A histidine sits in a surface loop of 4a-hydroxytetrahydrobiopterin dehydratase from Ottowia, offering a partner both a flat ring and hydrogen-bonding nitrogens. This enzyme is our target, and the binder is a 122-residue nanobody. All structures and binding effects here are computed, and none has been tested by experiment.

Target sequence: MSTLPGWRTTTLNAAPAIEKHWRLPGFRQAMALAQAVADLAEQLNHHPDLLVSYGHCTVRWTTHDAGGVTALDLDAARHTDALAERLGATAHTA

Starting nanobody: QVQLVESGGGLVQAGGSLRLSCAASGRTIRNYPVGWFRQAPGKERDIVAAIGWLGGDTYYADSVKGRFTISRDNAKNTVYLQMNSLKPEDTAVYYCNAARYPPRGGPRDDSWGQGTQVTVSS

Modelled complex:
């Protein structure tokens, strides 16, 4: 994806979504990214799934009432990338 | 409410080009992320391309990268999808979606067009 590197579509769950994984130095830093994304989600009034583990943060965007990915989710992913860059996260493929 | 009408679909030979339009009415879409999606018979709706609000960043699915270009003309309240080097695999109904982050305390404001058929023959 040319302007959303590392974001991939997933079909493992009931609804289509896009998701991306980041590596961070530790758990506190992964939580910091998750909190920044949570703050973004509150500002947008549009909320992702977040998974935090030691050194990792996964963000998954979808529009549930549309049954999948919409233009909102692509826009939210772009904002997420900007937050991750500011917090020093690097994209990580599992 | 924003209302969307897609146009520009049709039958085209492989290697040909089409330009799809997504004309909006009711509200300006300059503040809406807009996306093109497609659905082939028997398949789920797939993302094709998207453009951020105010002519922002673009996104393309890998299957169309380098062949398709999304653009926005806010003066005409319209988003375009230029499709070049078309393949039979591009055959689908193409939908545009304009969606706005909901205002605080308000409902989500999004809209889908009725779709326009694109058929690419070999």
């Amino acid at each position: 994806m040319s302007t959303l590197p590392g974001w991939r579509t997933t079909t493992l769950n009931a609804a289509p979504a896009i998701e991306k994984h980041w590596r961070l130095p530790g758990f506190r830093q992964a939580m910091a990214l998750a909190q920044a994304v949570a703050d973004l989600a509150e500002q947008l009034n549009h909320h992702p799934d977040l998974l935090v583990s030691y050194g990792h943060c996964t963000v998954r965007w979808t529009t549930h009432d549309a049954g999948g990915v919409t233009a909102l989710d692509l826009d939210a992913a772009r904002h997420t990338d900007a937050l991750a860059e500011r917090l020093g996260a690097t994209a990580h493929t599992a | 409410q924003v209302q969307l009408v897609e146009s520009g679909g049709g039958l085209v030979q492989a290697g040909g080009s089409l330009r799809l339009s997504c004309a909006a009415s009711g509200r300006t879409i300059r503040n809406y992320p807009v996306g093109w999606f497609r659905q082939a018979p028997g398949k789920e709706r797939d993302i094709v391309a998207a453009i951020g609000w105010l002519g922002g960043d673009t996104y393309y699915a890998d299957s169309v990268k380098g062949r398709f270009t999304i653009s926005r003309d806010n003066a005409k309240n319209t988003v375009y999808l230029q499709m070049n080097s078309l393949k039979p695999e591009d055959t689908a109904v193409y939908y545009c979606n304009a969606a706005r982050y909901p205002p605080r305390g308000g409902p989500r404001d999004d809209s889908w067009g009725q779709g326009t058929q694109v058929t690419v023959s070999s």

Numbering is sequential along each chain and follows no antibody scheme. The site spans the target's N-terminus, the loop around H46, and the stretch from T63 to R78. The nanobody meets it with all three binding loops (CDRs) and with framework residues F37 and I47. Each candidate makes replacements in the running best, initially the starting nanobody, and is compared with it.

## Candidate 1: positions 35 and 59

G35L with Y59E ranks worse. The binder's G35 only grazes the target's A71, while its Y59 lies against the target's L4 and L74. The candidate has no reliable modeled placement, so explanations are tentative: leucine may need more room than glycine leaves, and glutamate is a poor partner for leucines.

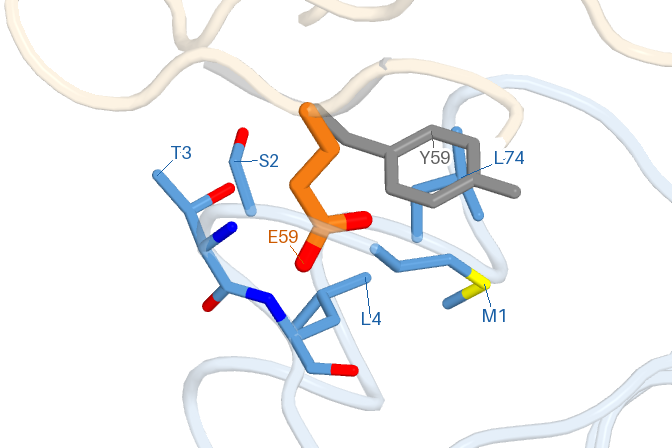
Y59E, overlaid on the earlier pose near target L4 and L74, with the old side chain gray, the new one orange and target residues blue. In every panel, a dashed line is a polar contact in that particular model; the text goes by what most predictions agree on, which may be fewer bonds.

## Candidate 2: positions 33 and 34

The calculation disfavors P33E with V34W. In CDR1, P33 rests on the target's A71 and D75, and V34 just reaches A71. Again no dependable complex emerges. Glutamate could repel D75, or tryptophan could be too bulky. The starting nanobody remains the running best.

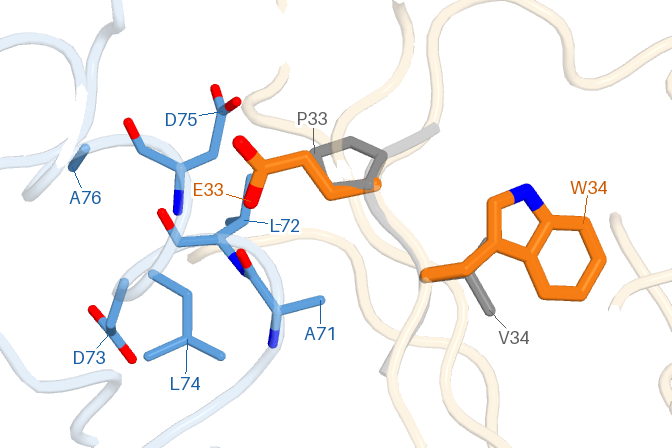
P33E and V34W, overlaid on the earlier pose beside target residues A71 to A76.

## Candidate 3: positions 57 and 59

D57W with Y59I is predicted to improve binding. In CDR2, D57 contacts only the target's R78, whereas tryptophan lies against both R78 and D75 and hydrogen-bonds to D75. Its broad ring and NH group plausibly suit this charged pair. Isoleucine keeps the tyrosine's contacts with the target's L4 and L74 and adds R78. The binder's Y60 also gains a backbone hydrogen bond to the target's S2. Both replacements enter the running best.

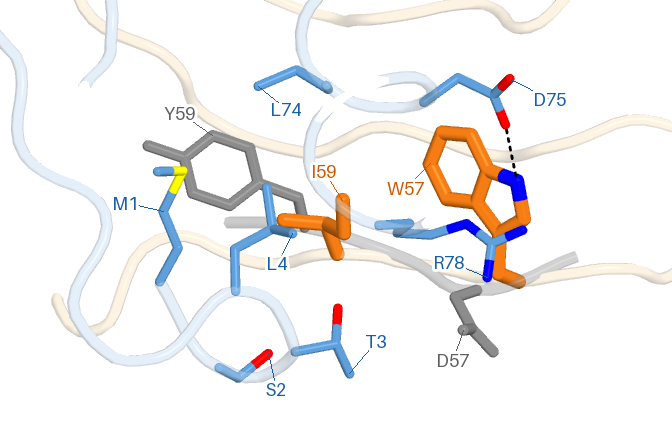
Y59I and D57W with target L4, L74, D75 and R78.

## Candidate 4: positions 97 and 102

N97W with P102L is predicted to be strongly deleterious. In CDR3, N97 touches the target's T70 and hydrogen-bonds to the A71 backbone, while P102 meets the target's N45 through packing and a backbone hydrogen bond. The candidate cannot be placed with confidence. Tryptophan may crowd the interface, and losing proline may loosen the loop.

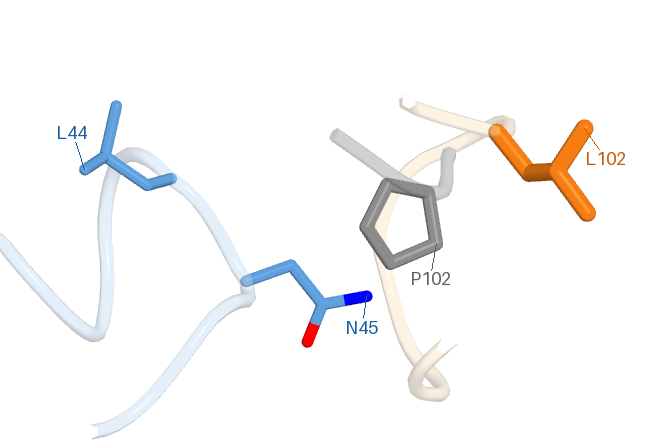
P102L, overlaid on the earlier pose next to target L44 and N45.

## Candidate 5: positions 57 and 110

W57D with D110N is predicted to be neutral. The restored aspartate gives up the tryptophan's hold on the target's D75 but forms a salt bridge with R78, which may compensate. At binder position 110, asparagine skims the target's A66 and T70, little more than aspartate does. The running best keeps W57 and D110.

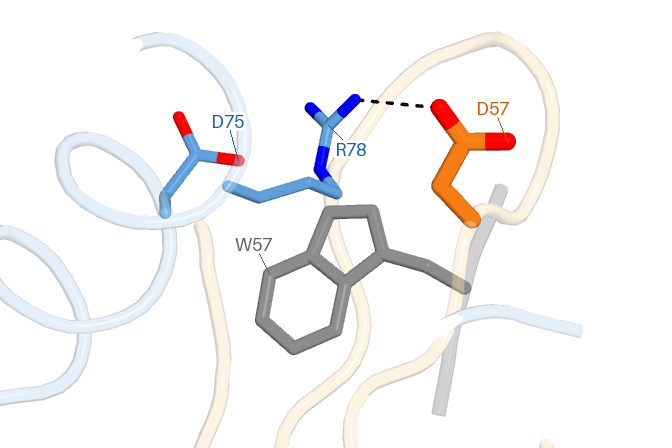
W57D beside target D75 and R78.

## Candidate 6: positions 33 and 110

P33Q with D110N is predicted to bind worse. Glutamine keeps the proline's contact with the target's D75 but loses A71. This time the binder's N110 settles against the target's A66 and T70 and hydrogen-bonds to T70, yet the pair still falls behind. Since D110N also appears in the neutral candidate 5, suspicion falls on glutamine, although neither replacement is tested alone.

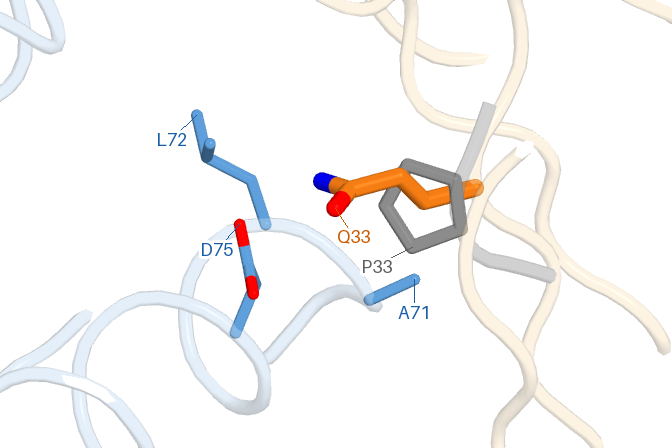
P33Q with target A71, L72 and D75.

## Candidate 7: positions 108 and 110

R108Y with D110T is favored by the calculation. The binder's R108 hydrogen-bonds to the target's H46, touches T63 and forms a salt bridge with D65. Tyrosine sacrifices the salt bridge but keeps the hydrogen bond and fits against H46, T63, D65 and L72. An aromatic ring with a polar tip seems well matched to this mixed surface. The binder's T110 makes only glancing contact, though it removes a negative charge. Both replacements are carried forward.

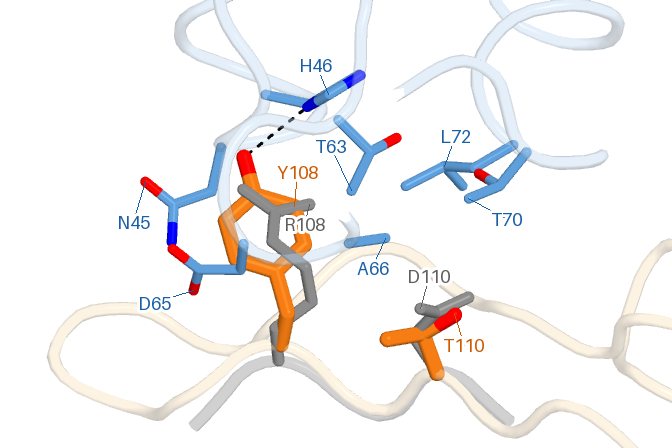
R108Y and D110T among target H46, T63, D65, A66, T70 and L72.

## Candidate 8: positions 58 and 108

T58N with Y108N ranks far worse. Binder position 58 keeps its backbone hydrogen bond to the target's T3, but N108 makes no lasting contact with the target. The binder's Y101 also lets go of the target's H46 and L72 and loses its hydrogen bond to D75. Asparagine is probably too short to replace the ring, which may also help position Y101.

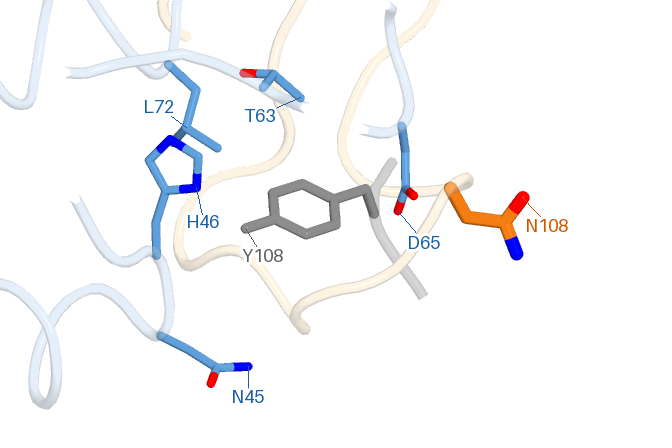
Y108N near target H46, T63, D65 and L72.

## Candidate 9: positions 101 and 104

Y101M with R104K is predicted to impair binding. The binder's Y101 nestles among the target's L44, H46, L72 and D75, hydrogen-bonding to D75 and the A76 backbone. Methionine, lacking both ring and hydroxyl, retains only L44. Arginine and lysine at binder position 104 both merely brush the target's N45, so the lost tyrosine is the likelier cause.

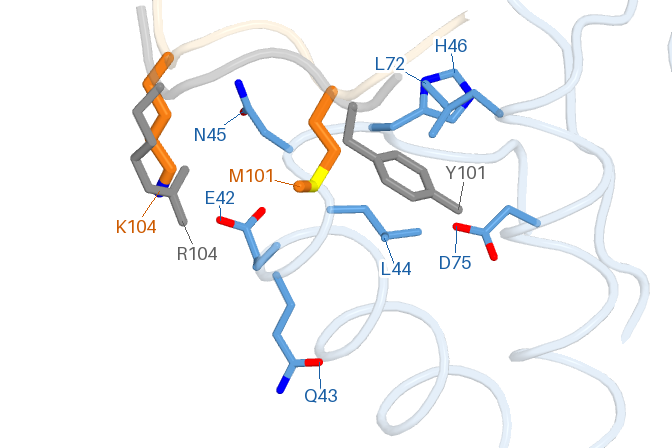
Y101M and R104K with target L44, N45, H46, L72 and D75.

## Candidate 10: positions 58 and 97

The calculation strongly disfavors T58P with N97D. Proline removes the binder's backbone hydrogen bond to the target's T3, and the neighboring W57 loses its hold on the target's D75. Aspartate preserves the asparagine's modeled contacts with the target's T70 and A71. Proline may distort CDR2, or a charge at 97 may be costly to bury; the contacts cannot separate these possibilities.

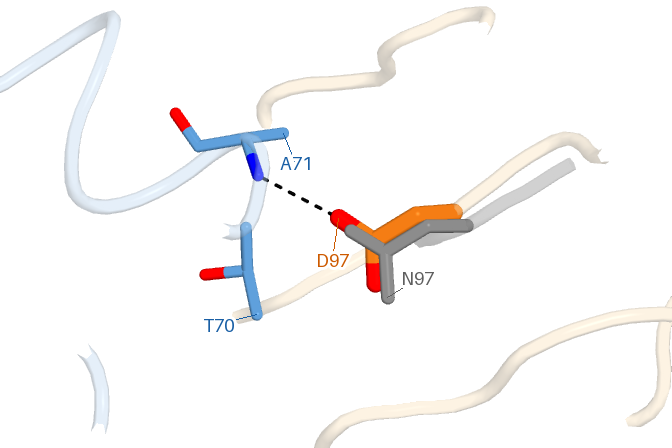
N97D beside target T70 and A71.

## Candidate 11: positions 57 and 59

Restoring the starting residues through W57D and I59Y ranks worse. Aspartate again exchanges the target's D75 for a salt bridge with R78. Tyrosine hydrogen-bonds to R78 but loses the isoleucine's contacts with the target's M1 and L74, and backbone hydrogen bonds to the target's S2 and T3 disappear. Given that W57D is tolerated in candidate 5, isoleucine may be the more valuable of the pair. W57 and I59 stay.

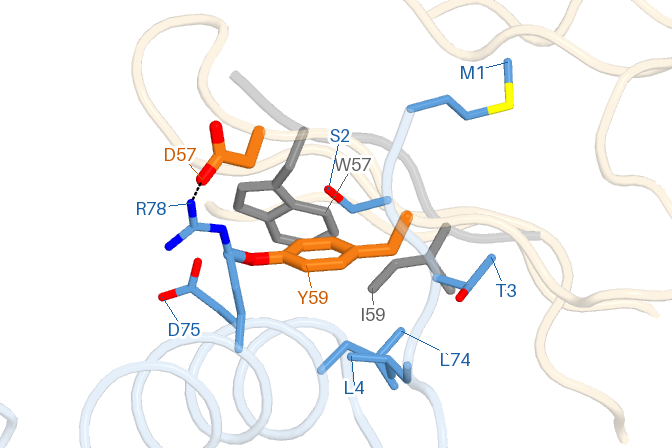
I59Y and W57D with target M1, L4, L74, D75 and R78.

## Candidate 12: positions 33 and 99

P33S with A99T is predicted to be deleterious. Serine maintains contact with the target's A71, and threonine reaches L72 more fully than alanine does. However, the binder's N97 loses its hydrogen bond to the target's A71, and the backbone bonds to S2 and T3 go too. The binder may be shifting at the expense of contacts elsewhere.

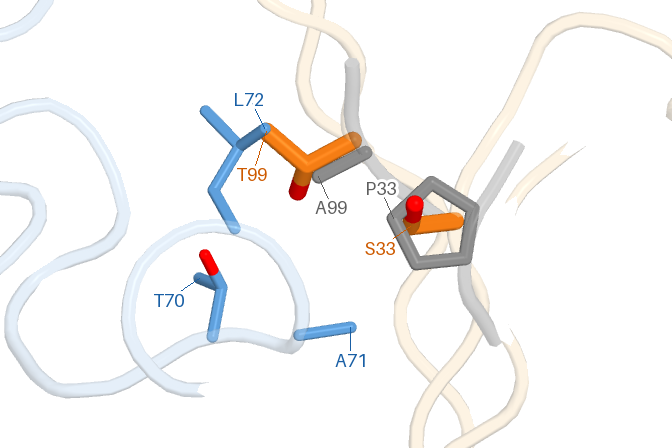
A99T and P33S with target T70, A71 and L72.

## Candidate 13: positions 97 and 108

N97T with Y108D is predicted to bind much worse. No trustworthy complex is obtained, so the new contacts are unknown. Threonine may be too short to make the asparagine's hydrogen bond to the target's A71. Aspartate removes the ring beside the target's H46 and could bring a negative charge close to D65.

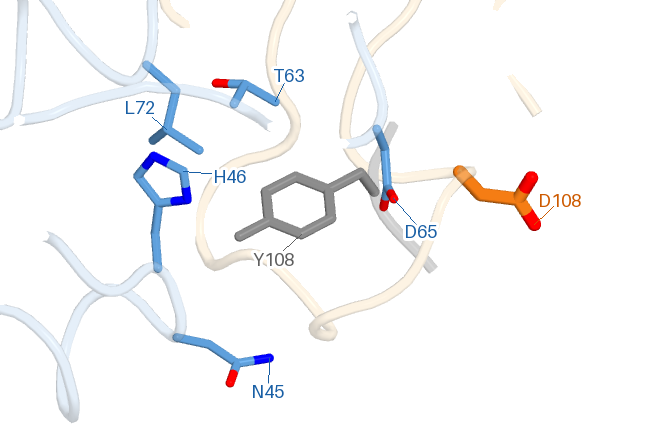
Y108D with target H46, T63, D65 and L72.

## Candidate 14: positions 33 and 110

P33M with T110I is predicted to be beneficial. Where proline touches the target's A71, the longer methionine reaches L72 and D75. Isoleucine turns the threonine's faint contact with the target's A66 and T70 into proper packing. Both plausibly add nonpolar coverage. The binder's A99 and Y101 also gain interactions with the target's L72, while T58 loses its hydrogen bond to T3, evidently an affordable loss. This becomes the running best.

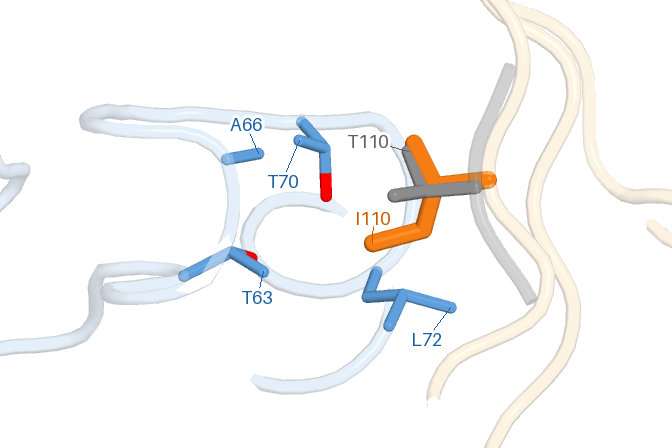
T110I with target T63, A66, T70 and L72.

## Candidate 15: positions 35 and 50

G35K with A50V ranks much worse. The binder's G35 and A50 lie just within reach of the target's A71 and L74, respectively, and the candidate yields no credible binding arrangement. A light contact need not mean spare room: these residues may have to be small for the surfaces to meet.

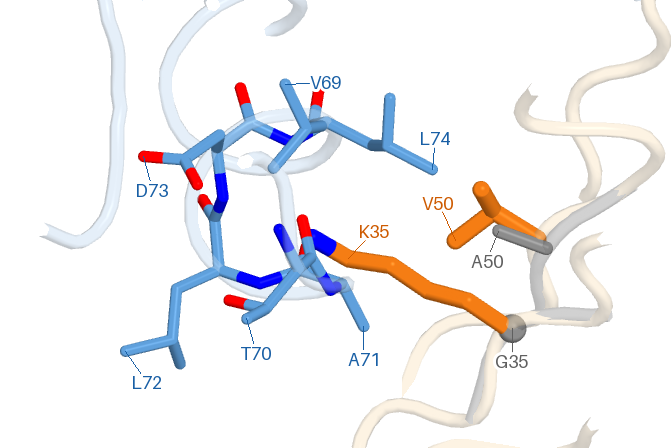
G35K and A50V, overlaid on the earlier pose along target residues V69 to L74.

## Candidate 16: positions 99 and 105

A99I with G105K is disfavored by the calculation. Isoleucine touches the target's L72, as alanine already does, and lysine, like glycine, hardly engages the target's N45. Meanwhile the binder's N97 loses both T70 and A71 on the target. Its hydrogen bond also vanishes in the candidate carrying A99T, suggesting that branched side chains at 99 displace it.

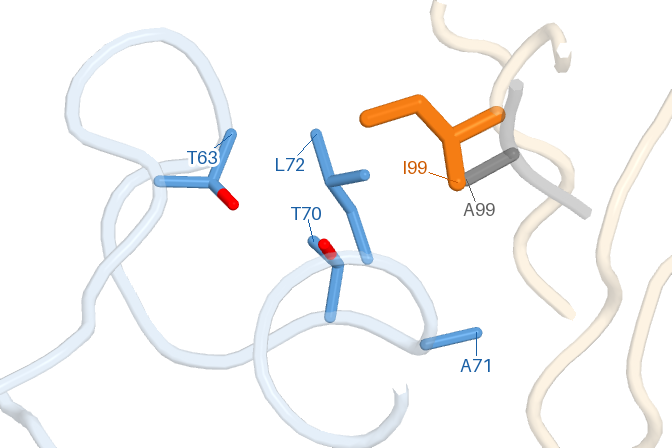
A99I near target T70, A71 and L72.

## Candidate 17: positions 59 and 101

I59V with Y101D is predicted to impair binding. The shorter valine keeps the target's L4 but no longer reaches L74. Aspartate forfeits the tyrosine's packing and hydrogen bonds and places a negative charge near the target's D75. Both lost contact and repulsion probably contribute.

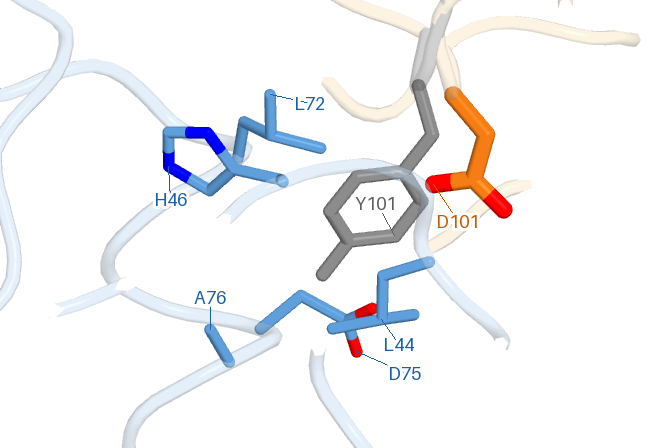
Y101D among target L44, H46, L72, D75 and A76.

## Candidate 18: positions 35 and 59

G35Y with I59M is predicted to be strongly deleterious, and the model finds no convincing placement. Methionine could in principle take over the isoleucine's nonpolar contact with the target's L4 and L74. Crowding by tyrosine near the target's A71 seems likelier, since every candidate that enlarges G35 loses its pose, though always alongside another replacement.

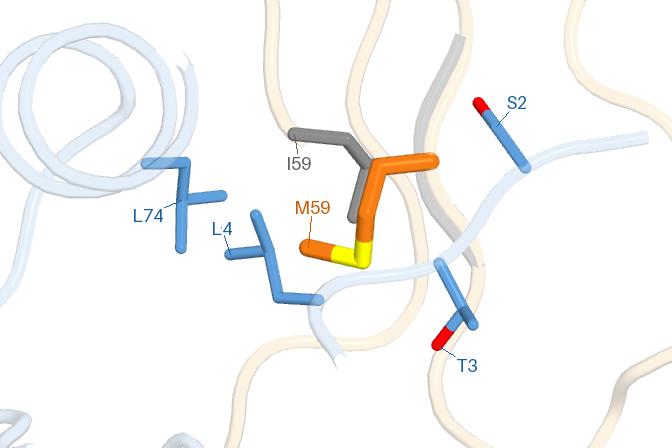
I59M, overlaid on the earlier pose near target L4 and L74.

## Candidate 19: positions 97 and 110

N97W with I110G is predicted to bind far worse. As in candidate 4, which shares N97W, the placement is unresolved. Tryptophan probably cannot fit where asparagine meets the target's T70 and A71, and glycine has no side chain to cover A66 and T70.

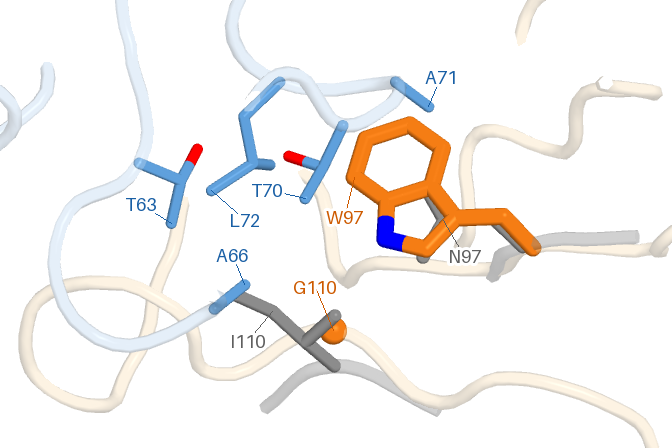
N97W and I110G, overlaid on the earlier pose near target A66, T70 and A71.

## The resulting design

Candidate 14 is the best overall, differing from the start by P33M, D57W, Y59I, R108Y and D110I. It ranks far better than the starting nanobody, and its predicted interface is moderately confident.

Final sequence: QVQLVESGGGLVQAGGSLRLSCAASGRTIRNYMVGWFRQAPGKERDIVAAIGWLGGWTIYADSVKGRFTISRDNAKNTVYLQMNSLKPEDTAVYYCNAARYPPRGGPYDISWGQGTQVTVSS

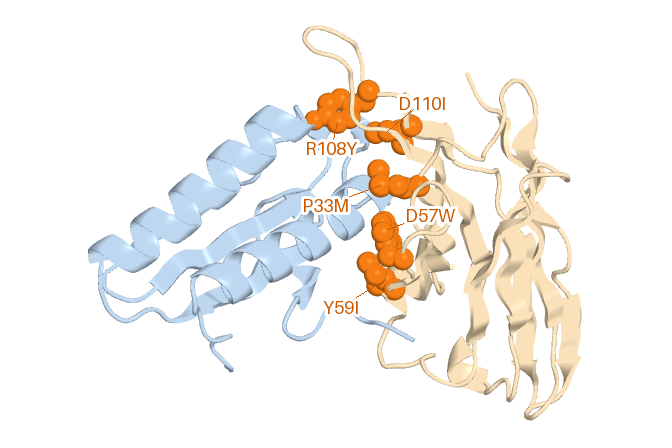
The final complex, with the target pale blue, the binder pale orange and side chains that differ from the start shown as orange spheres.

## What this target wants

Because replacements come in pairs, individual preferences remain inferences. The predictions favor two CDR3 tyrosines around the target's H46 and L72: Y101, hydrogen-bonding to D75, and Y108, hydrogen-bonding to H46. They also favor a compact, neutral N97 bonded to the target's A71 backbone.

Around this center, the calculation prefers nonpolar side chains: the binder's M33 against the target's L72 and D75, I59 against L4 and L74, and I110 against A66 and T70. The unchanged framework residues F37 and I47 cover the target's V69. Binder position 57 appears more permissive, accepting tryptophan across the target's D75 and R78 or aspartate paired with R78.

The predictions argue against enlarging the binder's G35, A50 or A99, putting proline at 58, and replacing N97 or either tyrosine, particularly with an acid near the target's D65 or D75. Overall, they favor close-fitting aromatic and nonpolar side chains where there is room, and small residues where the two proteins approach closely.